Mutating a minibinder against a DUF4158 domain-containing protein

The starting design is an 80-residue minibinder with two helices and four strands, and it has no reliably modelled position on its target. That target is a DUF4158 domain-containing protein from Streptosporangiales, possibly just one domain of it. All structures and binding effects here come from evaluating computer-built interfaces, not from measurement.

Target sequence: MRTRWRCGRLGFALLLKYYTRHGRFPRGRAEFADEVVDYVARQVKVPASELGLYDWTGRTNEYHRAQIRDHLGFRVCGVVDAE

Starting binder sequence: MSESLLIRLARVFYRAVKKTDSDDEIIEILQRFLEENSDKEYHLLVLVDRKNNPMLYIFDGDEPVASILIVGGVIFYSIL

Predicted structure:
């Protein structure tokens, strides 16, 4: 089984982080400081260098954008008290 | 990921964000819980929304499988 998702988790995480803060998707890699990429890469356990394989204009990016819009469009499965 | 496990994880997340501002520490607490309560390996991403509410995304491999949002004392969760 081949997976192109080595960089996919990092790309997705960056898109999600950007979208939740700004309400729009980034235009590409240039909108992220290297420090932000390094930080997110550590969180999701992907080497930051793998981001070079992520195509900001490809089918994977389009799929990730669609997923993020769906998730953040109030697709709540449930609500509970925290305590 | 089962809904039961997700709800329990969400409560641990709530307590962790109350305890510390360090995302690395929050992830460590959550991973310890998952190790003790699941045989499956998950990856975690800690976020905030535009109103600074804590959020968590949970990945099974490279697929996002669940999310958590905490607003005040209320947990909103989704199976993705």

Each variant is made from the current lead, initially the starting design, and compared with it. Mutations always refer to the binder.

The variant p.Val46Ile lengthens a branched side chain in strand 1 that has no assignable contacts. The calculation is essentially indifferent, and the lead stays. Ile46 is modelled with a backbone hydrogen bond to target Gln43, an interaction that needs no particular side chain.

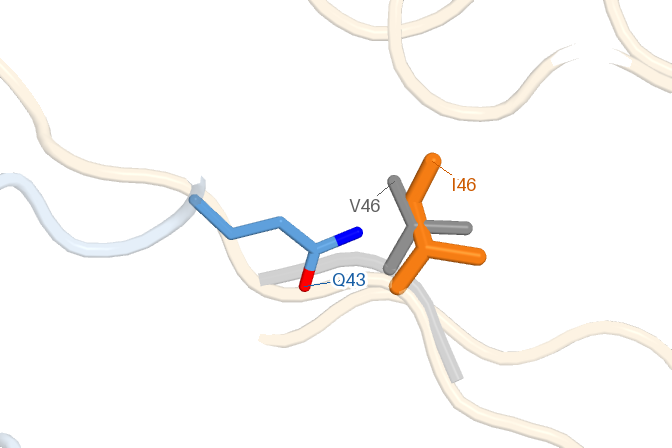
The p.Val46Ile site beside target Gln43, with the old side chain gray, the new one orange and target residues blue. Each close-up shows one of several predicted models, with close polar atoms joined by dashes; some don't hold up in repeat predictions, and the text doesn't count them.

Also in strand 1, p.Leu44Arg puts a positive charge in place of a leucine with no known partner. This is predicted to impair binding. The binder remains unplaced, so contacts offer no explanation.

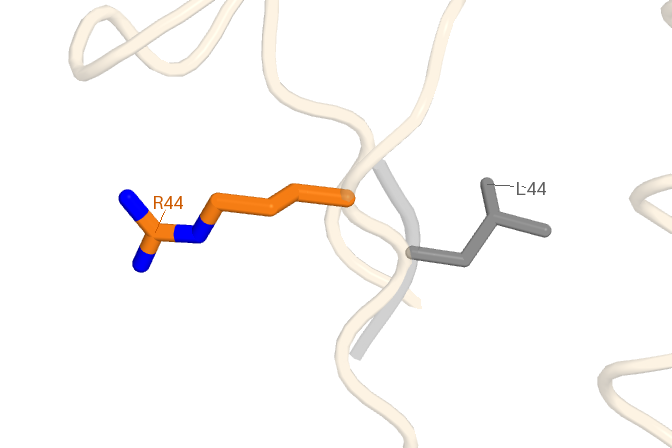
The p.Leu44Arg site, with the old binder overlaid on the new pose and no target residue near enough to draw.

With p.His43Met, a flexible, nonpolar side chain replaces a strand 1 histidine whose contacts are likewise undefined. Predicted binding is about the same, no dependable pose emerges, and the mutation is not kept.

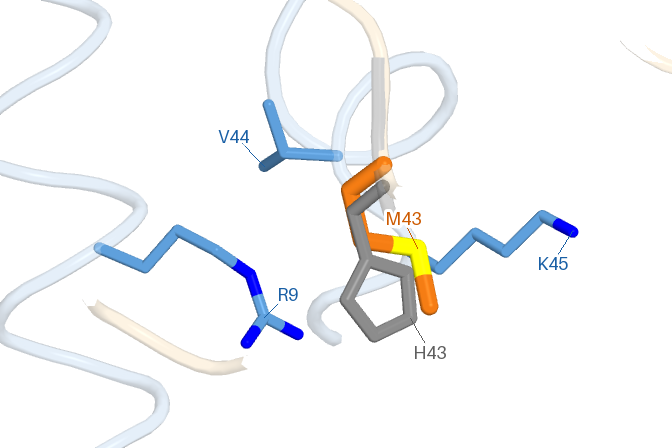
The p.His43Met site with target Arg9, Val44 and Lys45.

The combination p.Tyr14Met + p.Leu45Ile + p.Asp49Ser changes one residue in helix 1 and two in strand 1, none with established contacts. The result is a predicted loss. The binder's position is still uncertain, and no single mutation can be blamed.

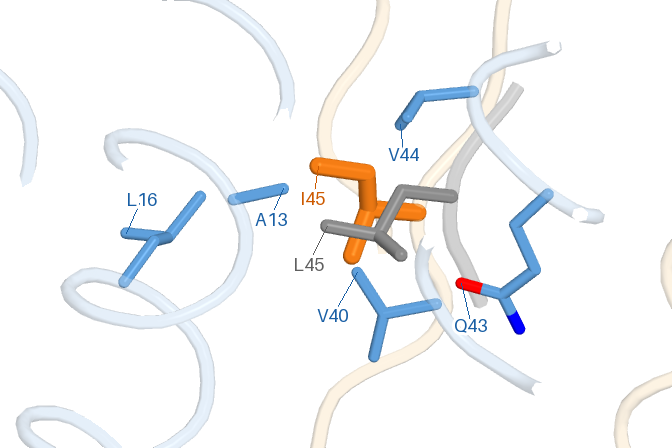
The p.Leu45Ile site with target Ala13, Leu16, Val40, Gln43 and Val44.

On its own, p.Leu45Glu makes that strand 1 leucine, still without a defined partner, acidic. The calculation disfavors it. There is no trustworthy pose to interpret, though a charge would be costly if this position needs to be buried.

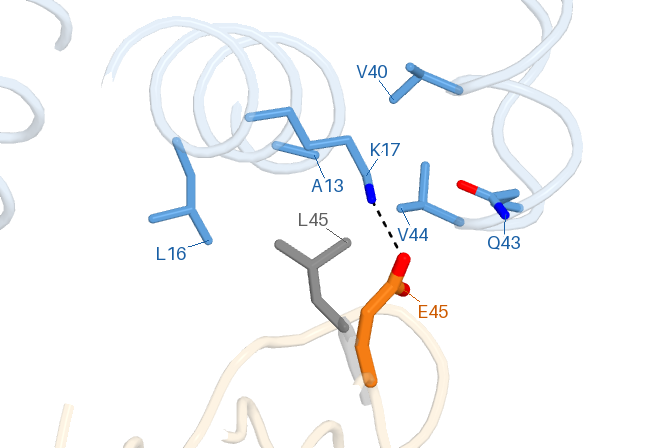
The p.Leu45Glu site with target Ala13, Leu16, Lys17, Val40, Gln43 and Val44.

In p.Tyr14Phe + p.Leu44Met + p.Ile75Tyr, helix 1 loses a hydroxyl, strand 1 gains a methionine and strand 4 gains an aromatic ring, all at sites with unknown contacts. Together they are predicted to impair binding. The complex stays unresolved, and their effects cannot be separated.

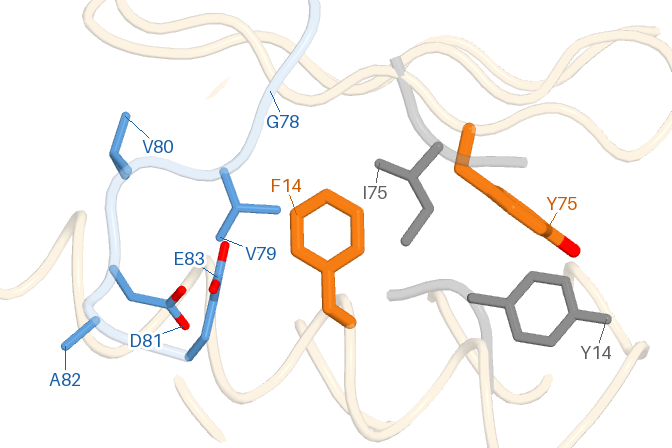
The p.Ile75Tyr and p.Tyr14Phe sites with target Gly78, Val79, Val80, Asp81, Ala82 and Glu83.

The single mutation p.Tyr14Leu removes both ring and hydroxyl from the helix 1 tyrosine, whose partners remain undefined. It brings a predicted loss, again without a reliable pose. Every variant replacing Tyr14 has fallen behind, which suggests that tyrosine suits the site, but only this one isolates the position.

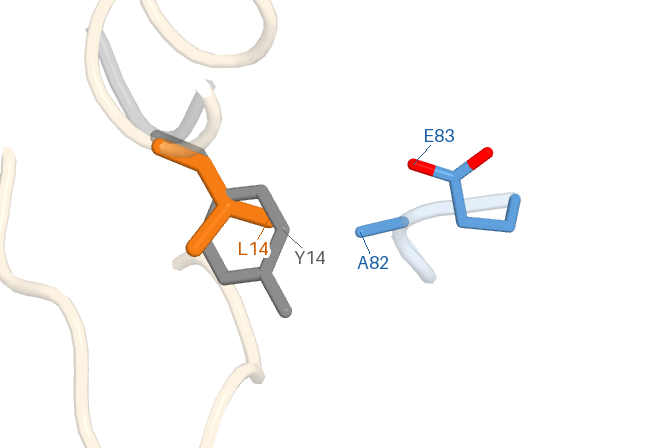
The p.Tyr14Leu site with target Ala82 and Glu83.

The variant p.Arg50Leu + p.Val74Arg + p.Leu80Phe alters a loop, strand 4 and the binder's last residue, none of which has assigned contacts. It is favored by the calculation and becomes the current lead. The binder now has a defined position, with Leu50 against target Arg21, Arg74 against target Val79 and Phe80 against target His71. Leucine may avoid repulsion from the target's arginine, and phenylalanine offers the histidine a broad ring face, but the credit belongs to the three as a set.

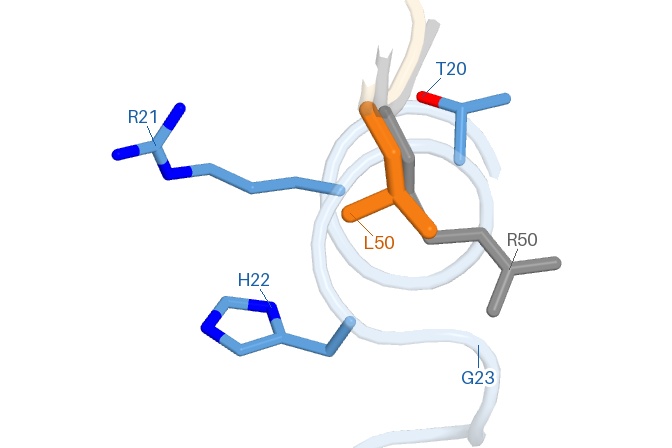
The p.Arg50Leu site with target Thr20, Arg21, His22 and Gly23.

Next, p.Gly61Glu + p.Glu63Asp + p.Pro64Val reworks strand 3 and the loop before it. In the lead, the Gly61 backbone hydrogen-bonds to target Arg9, Glu63 grazes target Gln67, and Pro64 rests on target Phe12 and His71. Predicted binding hardly moves, so the lead stands. Glu61 keeps the backbone bond, the shorter Asp63 has no lasting contact, and Val64 lies against target Phe12 and Leu72. One compact nonpolar residue apparently can stand in for another at 64.

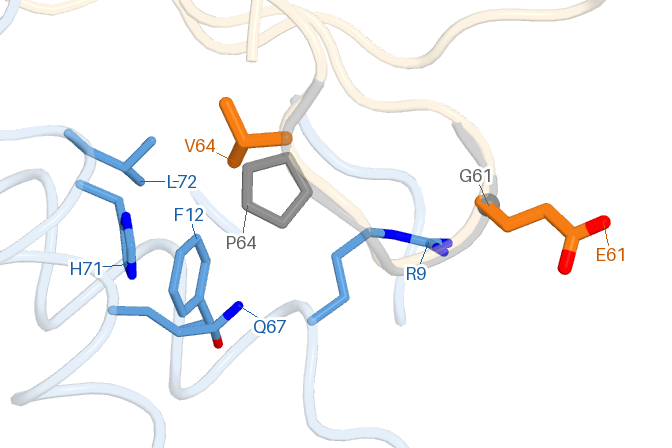
The p.Pro64Val and p.Gly61Glu sites with target Arg9, Phe12, Gln67, His71 and Leu72.

Three larger side chains arrive with p.Leu44Arg + p.Pro64Tyr + p.Gly73Arg. Binder Leu44 lightly brushes target Gln43 and Val44, Pro64 sits on target Phe12 and His71, and the loop residue Gly73 shares a backbone hydrogen bond with target Ala82. The predicted loss is large, and the pose is no longer reliable. Tyrosine may crowd a site that accepts valine, or the loop may need glycine's flexibility. Arg44 was also disfavored alone, so the cause remains open.

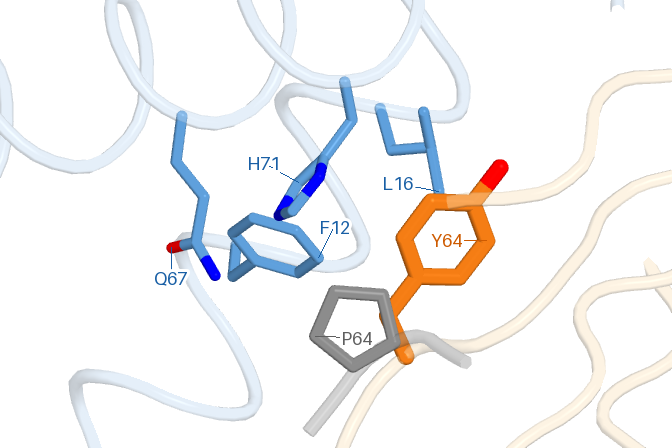
The p.Pro64Tyr site with target Phe12, Leu16, Gln67 and His71.

In strand 4, p.Ser78Asp replaces a serine that hydrogen-bonds to the backbone of target Arg75. This gives a large predicted gain and becomes the current lead. Asp78 lies against target Arg75 and Cys77 and forms a salt bridge with the arginine, so matching a nearby positive charge is the likely benefit. Elsewhere, binder Leu47 and Leu50 gain packing on target Thr20, and Leu50 on Gly23, while binder Met55 leaves Thr20 and Tyr77 leaves Cys77. That rearrangement may contribute too.

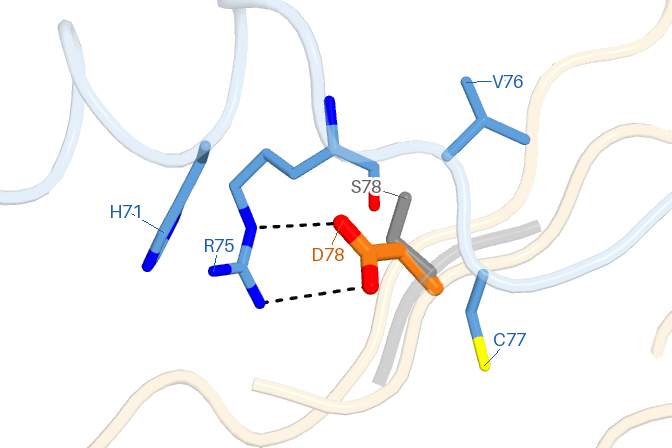
The p.Ser78Asp site with target His71, Arg75, Val76 and Cys77.

The mutation p.Arg74Ser shortens a strand 4 residue that now only skims target Val79, Val80, Asp81 and Ala82. It is predicted to impair binding and is dropped. Ser74 still brushes the others but no longer reaches Asp81. A weak attraction between the arginine and that acid could explain the difference, although no salt bridge is modelled.

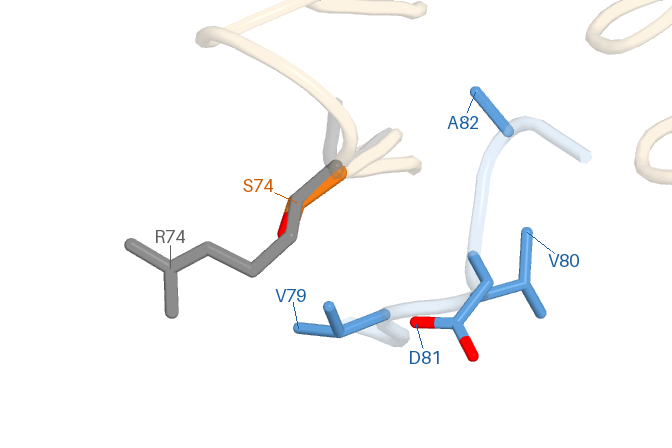
The p.Arg74Ser site with target Val79, Val80, Asp81 and Ala82.

In helix 2, p.Gln31Tyr replaces a glutamine with no persistent target contact. The calculation favors the change, making this the current lead. Tyr31 hydrogen-bonds to the backbone of target Gln43 and packs against target Lys45, probably because its long, rigid side chain offers both a distant hydroxyl and a surface for lysine's carbon chain. Binder Leu45 also gains packing on target Gln43. Binder Asp62 trades its salt bridge with target Arg9 for a hydrogen bond to that residue's backbone and packing on Gly8, while binder Leu50 and Tyr77 lose contact with target Gly23 and Val79, respectively.

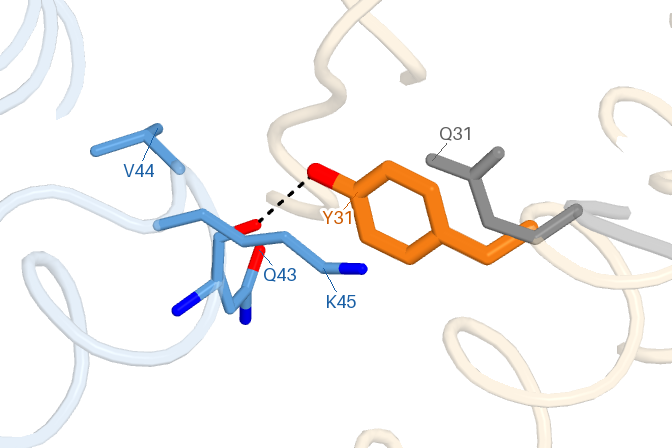
The p.Gln31Tyr site with target Gln43, Val44 and Lys45.

One helical turn away, p.Ile27Phe enlarges a residue that rests on target Gln43. A predicted loss follows, and isoleucine stays. Phe27 touches the same glutamine, and binder Arg74 and Tyr77 even gain packing on target Val79, so the contacts do not explain the result. The ring may simply fit less comfortably.

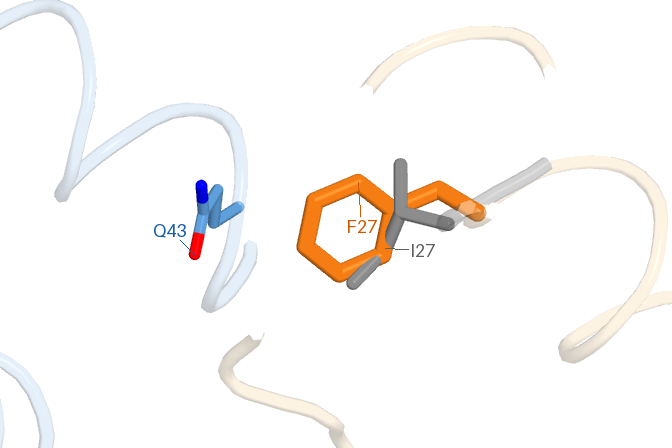
The p.Ile27Phe site with target Gln43.

In strand 2, p.Tyr57Gln removes a ring that packs on target Phe12, Leu16 and His71 and hydrogen-bonds to the histidine. Predicted binding is roughly level, and the lead is retained. Gln57 keeps Phe12 and Leu16 but loses His71. Also gone are binder Pro64's contact with His71, Glu63's hydrogen bond to target Gln67 and the Asp78 salt bridge. New packing may compensate: binder Leu45 meets target Val40, and binder Met55 meets target Leu16 and Leu72.

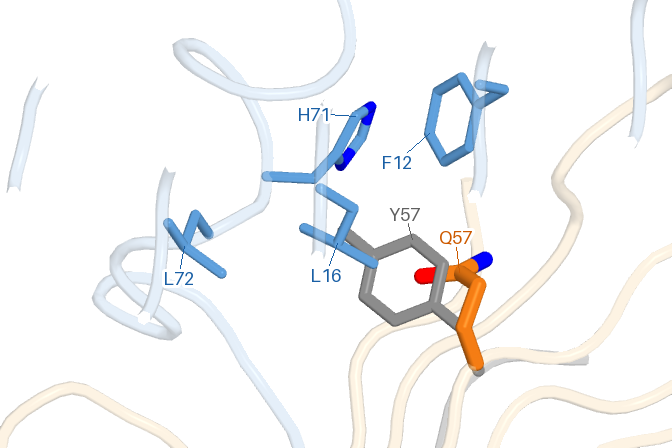
The p.Tyr57Gln site with target Phe12, Leu16, His71 and Leu72.

Back in helix 1, p.Arg15Asn neutralizes a residue that makes only glancing contact with target Glu83. The calculation shows no real preference, so arginine remains. Asn15 has no stable target contact, suggesting that the original one contributes little.

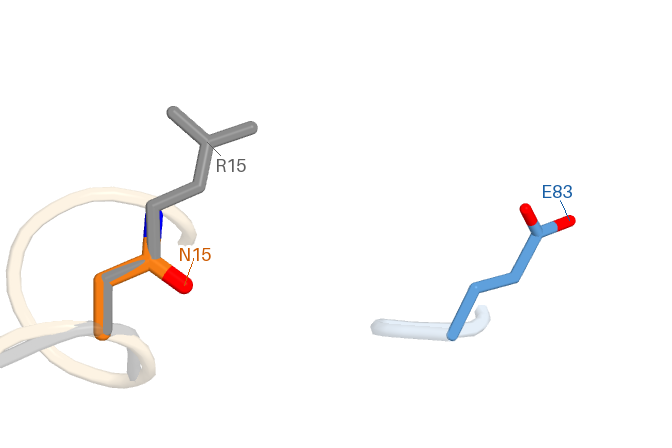
The p.Arg15Asn site with target Glu83.

The mutation p.Arg15Asp reverses the charge of that same arginine at the fringe of target Glu83. Predicted binding is again little changed, and the lead holds. Asp15 makes no lasting contact, while binder Arg74 picks up target Val79 and binder Tyr77 takes over from Ile75 on target Val80. Tolerance of positive, neutral and negative residues implies that position 15 lies outside the working interface.

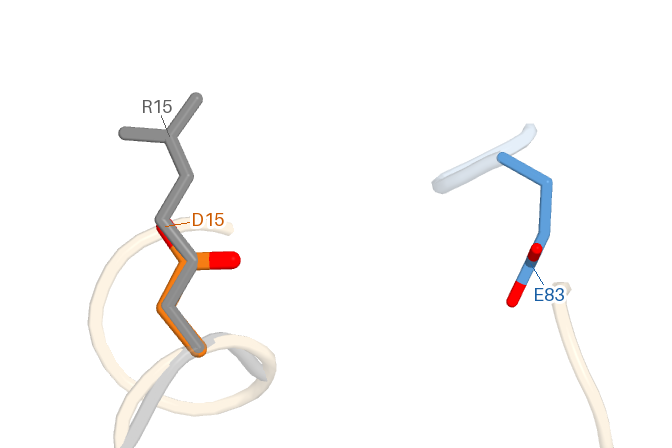
The p.Arg15Asp site with target Glu83.

In strand 1, p.Leu47Arg replaces a leucine packed against target Leu16 and Thr20. It is strongly disfavored by the calculation and is discarded. The binder loses its dependable pose, plausibly because a long, charged side chain cannot settle on this largely nonpolar patch.

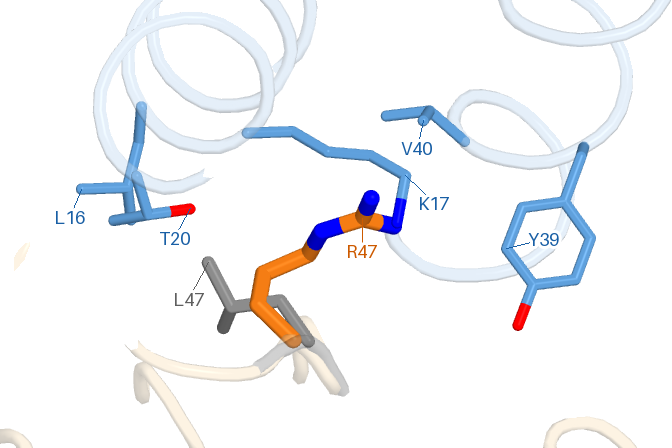
The p.Leu47Arg variant overlaid on the lead's pose, with target Leu16, Lys17, Thr20, Tyr39 and Val40.

The best design overall carries p.Gln31Tyr + p.Arg50Leu + p.Val74Arg + p.Ser78Asp + p.Leu80Phe. It shows a large predicted gain over the start and has a confidently modelled interface.

Final binder sequence: MSESLLIRLARVFYRAVKKTDSDDEIIEILYRFLEENSDKEYHLLVLVDLKNNPMLYIFDGDEPVASILIVGGRIFYDIF

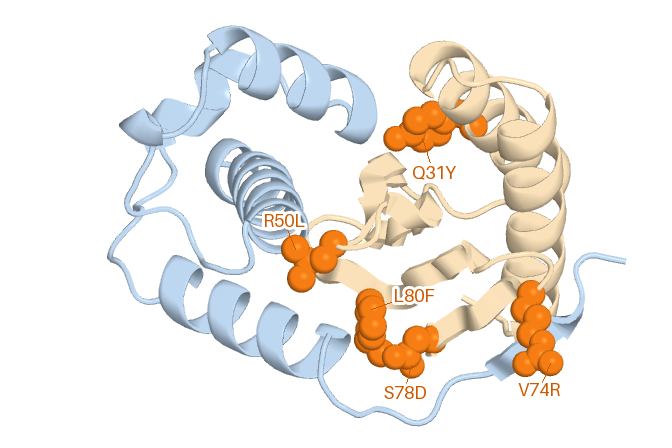
The final complex, with the target pale blue, the binder pale orange and side chains that differ from the start as orange spheres.

Against this target, the predictions favor nonpolar cover for the helical surface formed by its Phe12, Ala13, Leu16 and Thr20. Binder Leu45, Leu47, Tyr57, Phe59 and Pro64 provide it, with some latitude for glutamine at 57 or a compact substitute at 64. Binder Leu50 and Phe80, introduced together with Arg74, extend the packing to target Arg21 and His71. Backbone hydrogen bonds hold binder residues 73, 75 and 77 along target Ala82, Val80 and Gly78, with binder Tyr14 resting on Ala82.

Around that core, the calculations favor an acid at binder position 78 facing target Arg75, a tyrosine at 31 reaching target Gln43 and Lys45, arginine over serine at 74, and isoleucine over phenylalanine at 27. They are indifferent to charge at 15. They argue against replacing Tyr14, against adding bulk at 44, 64 and 73 together, and against charged replacements for the strand 1 leucines at 44, 45 and especially 47.